On one helix of the target sits a phenylalanine that the starting binder met with five different side chains, more than any other residue of the site. The target was a YCII-related domain-containing protein from Trebonia kvetii, and the binder was a 64-residue minibinder. Around that phenylalanine lay glutamines, a proline, a tryptophan and several negatively charged aspartates, so the site mixed a greasy patch with an acidic one.

Every structure here, and every gain, loss or null result, was computed, not measured. Whether any of these designs really binds is unknown.

Target sequence: MKYMLIIYGNDELWNSVEPAEQQRLFAAFDEFNKSHYASGELLGAYGMADPAATKLVRLRDGQPAVTDGPYLETKEYLASWYLIDVDSEQRALEIAAALPSAVYQPAEVWPILHEASSETGADMGIA

Starting binder sequence: DWEVIVRYFRSIARNGDLRTTERYYKMFINMATSAIEEGEDDADEAAEAIEEIERLMGEYLASQ

Predicted starting complex, target first:
Amino acid sequence: MKYMLIIYGNDELWNSVEPAEQQRLFAAFDEFNKSHYASGELLGAYGMADPAATKLVRLRDGQPAVTDGPYLETKEYLASWYLIDVDSEQRALEIAAALPSAVYQPAEVWPILHEASSETGADMGIA
Amino acid sequence: DWEVIVRYFRSIARNGDLRTTERYYKMFINMATSAIEEGEDDADEAAEAIEEIERLMGEYLASQ
Repeated sequence: MKYMLIIYGNDELWNSVEPAEQQRLFAAFDEFNKSHYASGELLGAYGMADPAATKLVRLRDGQPAVTDGPYLETKEYLASWYLIDVDSEQRALEIAAALPSAVYQPAEVWPILHEASSETGADMGIA
Repeated sequence: DWEVIVRYFRSIARNGDLRTTERYYKMFINMATSAIEEGEDDADEAAEAIEEIERLMGEYLASQ
């Protein structure tokens, strides 16, 4: 089953971490990625741009309207995310606990219930 | 491992907007400068990383 692991950013927390520990974290994530790609469990690892680079798009009076994001205005922001494919929820939780960031703040573990395919023509449900 | 840091900055400078690229530039320069000032075992590698990050940032700014 596939899971999305979300790693949040928090500037106050990150700025409190010593530069040597920040460097260790970058190296630890690199090793984490290599290990879980090698096991076949990691399908993708994505680092996000600064949250100020996000945009909100909606339709207003039949026209696209673009404004600055993010939609949820909290001190936590989407910093990175992982797509994993594992045989159990327990394994997904073990991988999340092994994230180098886990000692600083929690990762979110989202089970992926549906994956649309171009071959099936599966549509996004419109309510 | 300063090769990891340089690799990340190279990817950011290739794909990132100005604000994102400047944020990581400042962060990585601060990390490398701290390693040199504290006399860490990898200070020579940190100095080499600064040179490469500065080169990459210069190329980025010239491309804007």

The phenylalanine is target Phe26. In the starting model, binder Ile5 and Tyr8 on helix 1, and Met27, Phe28 and Met31 on helix 2, all lay against it. Each candidate below was built from the incumbent, the best design so far, and replaced it only if predicted to bind better.

Now, when it comes to isoleucine 5 to valine with phenylalanine 28 to glutamate, binding to the target was predicted to get much worse. Both original side chains had rested on target Phe26. The model could not place the altered binder reliably, so its new contacts can't be read. A likely reason is that glutamate put a negative charge where an aromatic ring had met another. The starting design remained the incumbent.

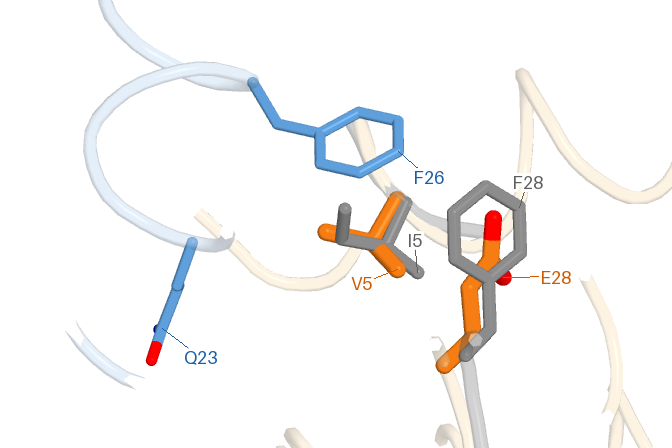
Isoleucine 5 to valine and phenylalanine 28 to glutamate, with target Gln23 and Phe26 in blue, the old side chains in gray and the new ones in orange. Only one of the repeated predictions is pictured each time, with dashes for its possible hydrogen bonds; a bond that most other predictions lack is treated as absent in the text.

What tryptophan 2 to serine with methionine 31 to asparagine did to predicted binding was weaken it greatly. Binder Trp2, on helix 1, had covered target Gln23, while Met31, on helix 2, had touched target Gln22, Gln23 and Phe26. No dependable placement came out for the variant. Probably the smaller, more polar side chains offered too little nonpolar surface. The incumbent stood.

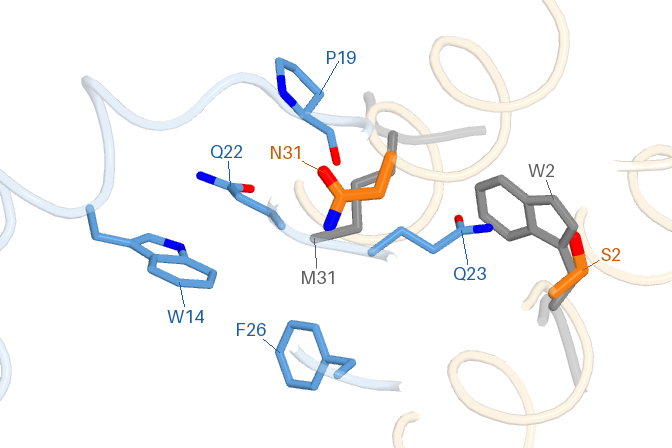
Tryptophan 2 to serine and methionine 31 to asparagine, with target Trp14, Pro19, Gln22, Gln23 and Phe26.

Regarding the target, the variant with aspartate 1 to asparagine and phenylalanine 28 to isoleucine was predicted to be a worse binder than the incumbent. Binder residue 1, in a loop, had only a slight contact with target Gln23 before and after. Binder Ile28 lost the hold on target Phe26 that Phe28 had kept, perhaps because isoleucine has no aromatic ring. The incumbent was unchanged.

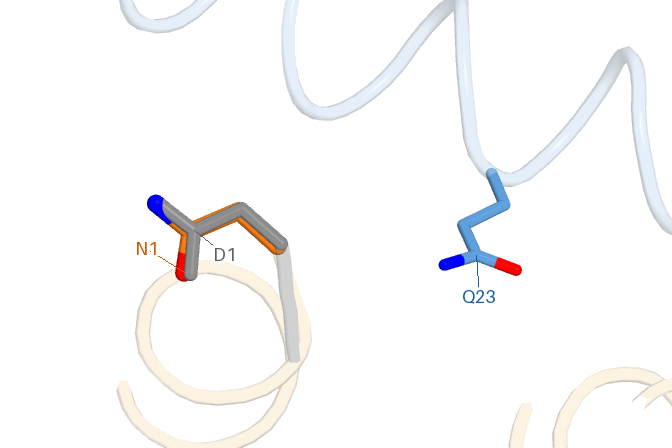
Aspartate 1 to asparagine, with target Gln23.

The tyrosine 24 to lysine and phenylalanine 28 to methionine mutations severely compromised predicted affinity for the target. On binder helix 2, Tyr24 had made marginal contact with target Phe26, and Phe28 a fuller one. The variant's position on the target was too uncertain to interpret. Methionine is nonpolar but not aromatic, which may have mattered at position 28. The incumbent carried on.

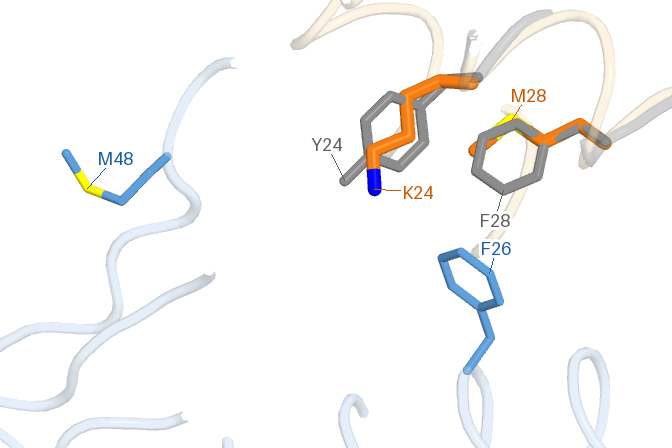
Tyrosine 24 to lysine and phenylalanine 28 to methionine, with target Phe26 and Met48.

Now, when it comes to aspartate 17 to serine with phenylalanine 28 to tryptophan, predicted binding got much worse. Binder Asp17, in a loop, had grazed target Ala49 and Ala53; binder Phe28 had rested on target Phe26. Again the model gave no trustworthy arrangement. Tryptophan is aromatic too, so its greater size may have been the trouble, though the serine can't be ruled out. The incumbent kept its place.

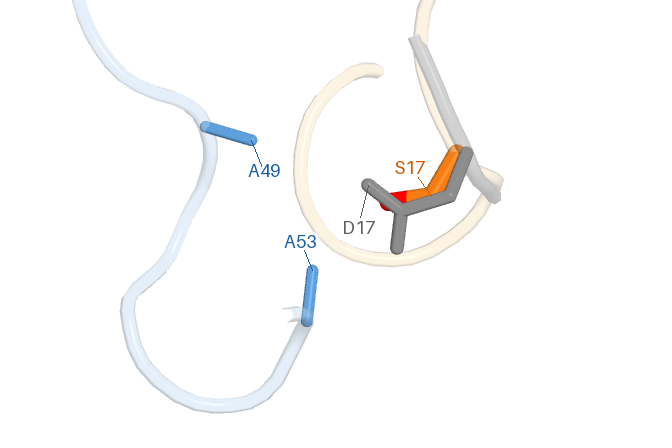
Aspartate 17 to serine, laid onto the earlier design's pose, with target Ala49 and Ala53.

What tyrosine 8 to leucine with phenylalanine 28 to leucine did to predicted binding was weaken it greatly. Both binder residues, one on each helix, had lain against target Phe26. The new contacts could not be determined with confidence. Leucine is nonpolar, so the likelier cost was losing two aromatic rings at once. The incumbent was retained.

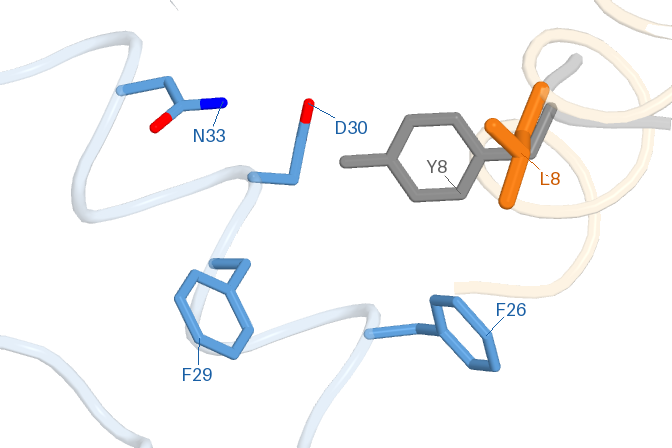
Tyrosine 8 to leucine, with target Phe26, Phe29, Asp30 and Asn33.

Regarding the target, the variant with arginine 23 to lysine and methionine 31 to isoleucine was predicted to be a better binder than the incumbent, and it took over that role. Binder Lys23, on helix 2, kept the salt bridges to target Asp11 and Asp50 and the hydrogen bond to target Tyr77. Binder Ile31 held target Gln22, Gln23 and Phe26 and added Pro19. Elsewhere, binder Val4 reached target Phe26 and binder Ile5 reached target Gln23. The wider nonpolar contact may explain the gain, but the two changes were not separated.

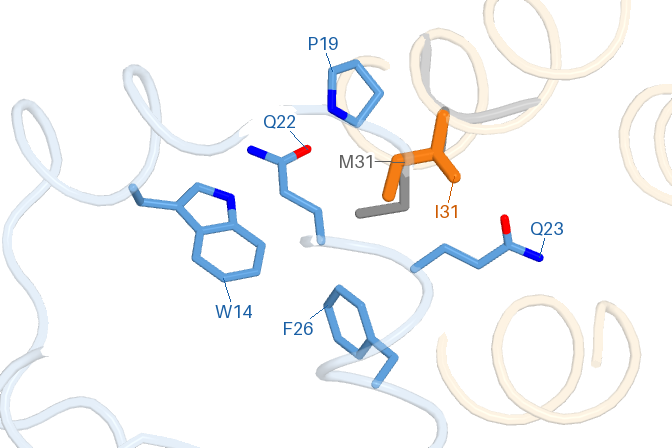
Methionine 31 to isoleucine, with target Trp14, Pro19, Gln22, Gln23 and Phe26.

The aspartate 1 to serine and tyrosine 8 to arginine mutations spared affinity for the target, which was predicted to stay about the same. Binder Ser1 brushed target Gln23 and Ala27, where Asp1 had brushed only Gln23. On helix 1, binder Arg8 kept just a faint contact with target Phe26, where Tyr8 had rested firmly. The contacts don't explain why so little was lost. The incumbent stayed.

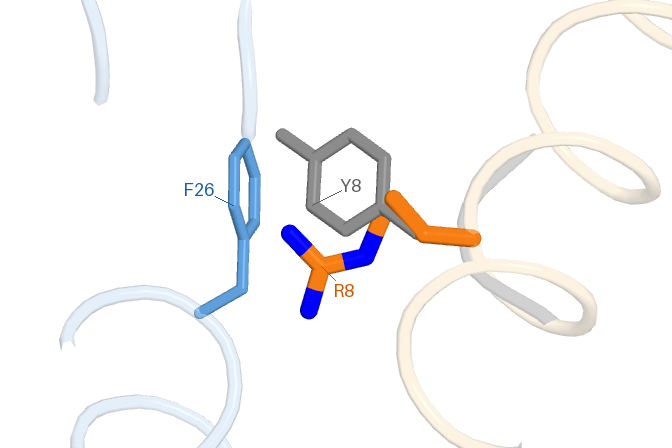
Tyrosine 8 to arginine, with target Phe26.

Now, when it comes to isoleucine 5 to threonine with tyrosine 8 to leucine, binding to the target was predicted to get worse. Binder Leu8 still covered target Phe26, but Thr5 lost that residue and merely skimmed target Gln23. Binder Val4 also let go of target Phe26, and binder Lys23 lost its hydrogen bond to target Tyr77. Threonine's more polar side chain probably suited the phenylalanine less well than isoleucine. The incumbent held.

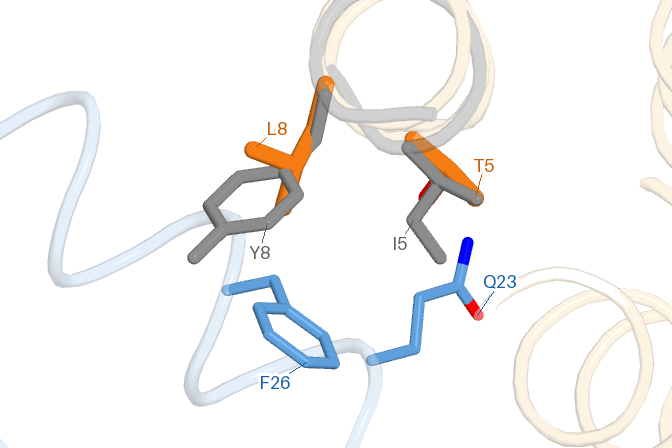
Isoleucine 5 to threonine and tyrosine 8 to leucine, with target Gln23 and Phe26.

What lysine 23 to arginine with isoleucine 31 to lysine did to predicted binding was weaken it greatly. Binder Ile31 had touched target Pro19, Gln22, Gln23 and Phe26, and binder Lys23 had bridged target Asp11 and Asp50. The variant could not be positioned convincingly. Arginine keeps the positive charge at 23, so the likelier fault was a charged lysine at 31, in a largely nonpolar spot. The incumbent remained.

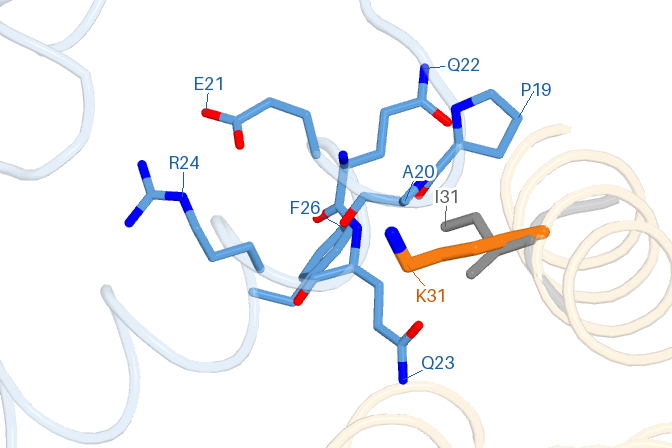
Isoleucine 31 to lysine, laid onto the earlier design's pose, with target Pro19, Ala20, Glu21, Gln22, Gln23, Arg24 and Phe26.

Regarding the target, the variant with valine 4 to proline and arginine 19 to isoleucine was predicted to be a better binder than the incumbent, and it became the new one. On helix 1, binder Pro4 kept target Asp30 and exchanged Phe26 for Ala27. On helix 2, binder Ile19 stayed against target Asp50 and Ala52 but gave up arginine's salt bridge to Asp50. Binder Ile31 also lost its contact with target Phe26. These contacts don't account for the gain, and neither change was tested alone.

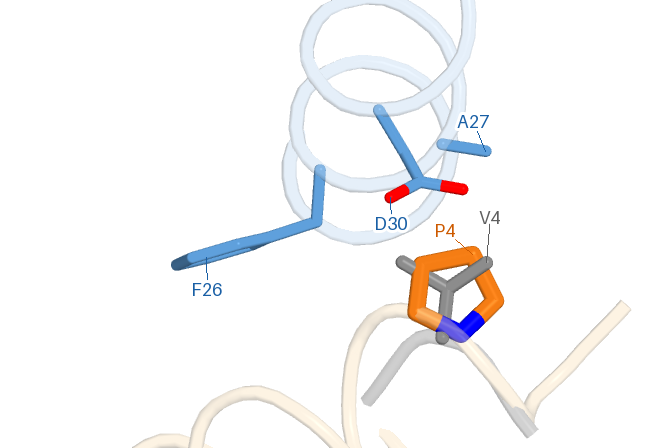
Valine 4 to proline, with target Phe26, Ala27 and Asp30.

The arginine 7 to threonine and lysine 23 to threonine mutations severely compromised predicted affinity for the target. Binder Arg7, on helix 1, had formed a salt bridge with target Asp30, though near the like charge of target Lys34. Binder Lys23 had bridged target Asp11 and Asp50. No reliable pose emerged. Losing two positive charges that faced aspartates is the probable reason. The incumbent was kept.

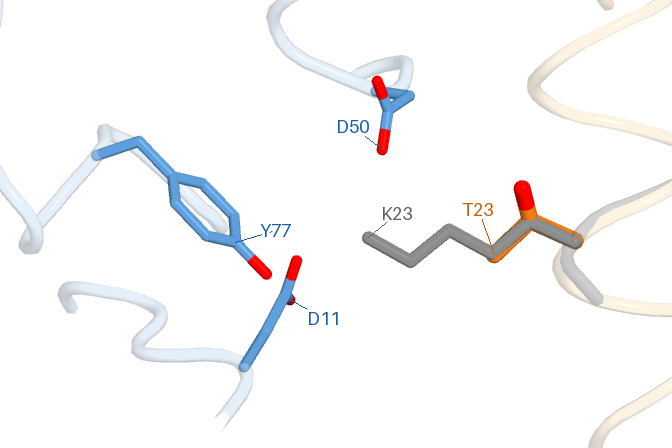
Lysine 23 to threonine, laid onto the earlier design's pose, with target Asp11, Asp50 and Tyr77.

Now, when it comes to lysine 23 to asparagine with serine 34 to tryptophan, predicted binding got much worse. Binder Asn23 kept only a hydrogen bond to target Asp50, losing both salt bridges and the link to target Tyr77. Binder Trp34, on helix 2, still met target Pro19 and added Ala20. That extra contact evidently didn't compensate; the missing positive charge may be why. The incumbent was untouched.

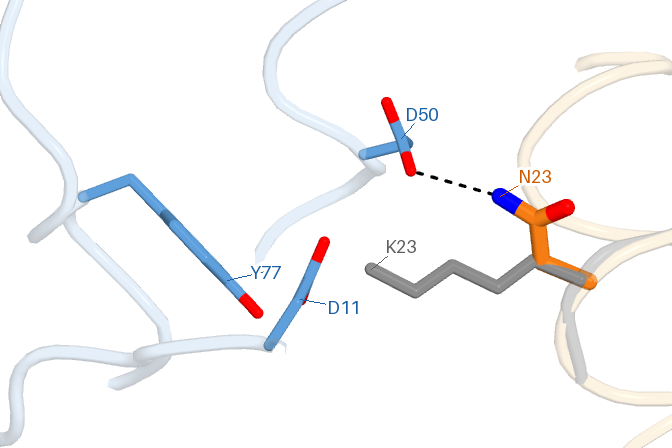
Lysine 23 to asparagine, with target Asp11, Asp50 and Tyr77.

What isoleucine 5 to phenylalanine with aspartate 42 to leucine did to predicted binding was weaken it greatly. Binder Phe5 held the same target residues as Ile5, Gln23 and Phe26. Binder Leu42, in a loop, lost a slight touch on target Gln23. Binder Pro4 left target Ala27, and binder Ile31 swapped target Pro19 for Phe26. Phenylalanine's extra bulk may have disturbed the fit, but the contacts don't settle it. The incumbent survived.

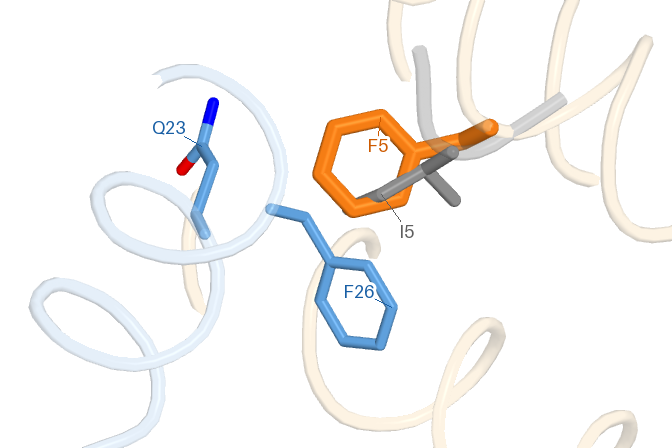
Isoleucine 5 to phenylalanine, with target Gln23 and Phe26.

Regarding the target, the variant with tryptophan 2 to tyrosine and tyrosine 24 to arginine was predicted to be a worse binder than the incumbent. Binder Tyr2 still covered target Gln23, and the Arg24 side chain gained a hydrogen bond to the backbone of target Met48. Against that, binder Ile5 lost target Gln23, binder Lys23 lost its hydrogen bond to target Tyr77, and binder Ile31 traded target Pro19 for Phe26. Those losses may have outweighed the new bond. The incumbent stayed in place.

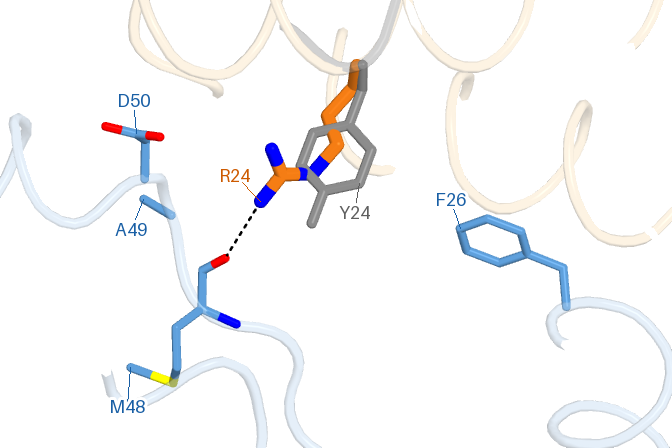
Tyrosine 24 to arginine, with target Phe26, Met48, Ala49 and Asp50.

The proline 4 to isoleucine and isoleucine 31 to phenylalanine mutations severely compromised predicted affinity for the target. Binder Pro4 had touched target Ala27 and Asp30, and binder Ile31 target Pro19, Gln22 and Gln23. The variant's contacts were too uncertain to read. Both new residues are nonpolar, so polarity is not the answer; phenylalanine's size is one possibility. The incumbent was not displaced.

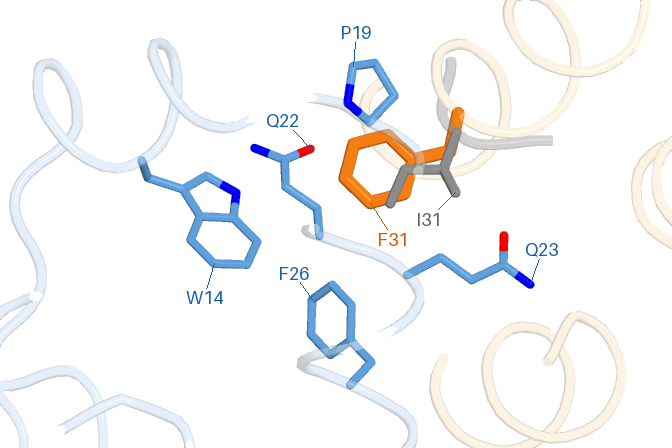
Isoleucine 31 to phenylalanine, with target Trp14, Pro19, Gln22, Gln23 and Phe26.

Now, when it comes to proline 4 to histidine with lysine 23 to asparagine, predicted binding got much worse. Binder Pro4 had sat against target Ala27 and Asp30, while binder Lys23 had paired with target Asp11 and Asp50. The model settled on no clear placement. Asparagine carries no charge to answer those aspartates, a plausible reason, though histidine came with it. The incumbent persisted.

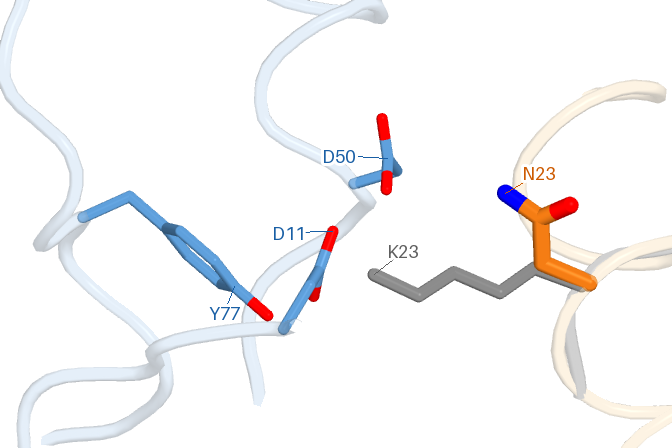
Lysine 23 to asparagine, laid onto the earlier design's pose, with target Asp11, Asp50 and Tyr77.

What proline 4 to lysine with asparagine 30 to alanine did to predicted binding was weaken it greatly. Binder Pro4 had met target Ala27 and Asp30; binder Asn30, on helix 2, had made a slight contact with target Pro19. The new arrangement could not be trusted. A lysine might have been expected to suit Asp30's negative charge, so the contacts leave this loss unexplained. The incumbent came through unchanged.

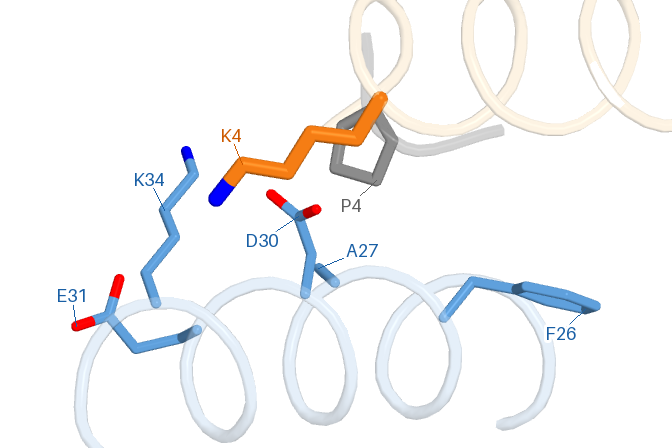
Proline 4 to lysine, laid onto the earlier design's pose, with target Phe26, Ala27, Asp30, Glu31 and Lys34.

The best design overall was therefore the one carrying proline 4, isoleucine 19, lysine 23 and isoleucine 31, predicted to bind far better than the start.

Final binder sequence: DWEPIVRYFRSIARNGDLITTEKYYKMFINIATSAIEEGEDDADEAAEAIEEIERLMGEYLASQ

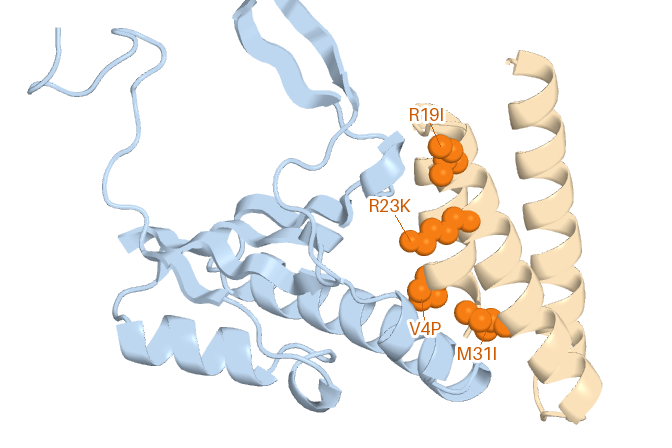
The whole final complex, with the target in pale blue, the binder in pale orange and the side chains that differ from the start as orange spheres.

What did this target want, as far as the predictions go? Around target Phe26 they favored nonpolar side chains of the right size. Phenylalanine at binder position 28 was the clearest case: glutamate, isoleucine, methionine, tryptophan and leucine all came with losses, though always beside a second change. Isoleucine was favored at 5, where valine, threonine and phenylalanine fared worse in pairs. Position 8 was looser: leucine appeared in two losing pairs, but arginine in a neutral one. Binder Met27, against target Trp14 and Phe26, was never varied.

At position 31, beside target Pro19, Gln22 and Gln23, isoleucine was favored, while asparagine, lysine and phenylalanine accompanied large losses. Tryptophan at 2, over target Gln23, outdid serine and tyrosine, again in pairs.

Facing target Asp11 and Asp50, position 23 appeared to need a positive charge: threonine and asparagine went with large losses. Lysine served in the best design, but lysine and arginine were never compared alone. Arginine at 7, paired with target Asp30, is worth keeping, though it was tested only alongside position 23. Proline at 4 and isoleucine at 19 arrived together, so their shares of the gain are unknown; isoleucine, histidine and lysine at 4 all came with large losses.

The predictions thus advise against placing charge or extra bulk at 28 and 31, and against removing the positive charge at 23.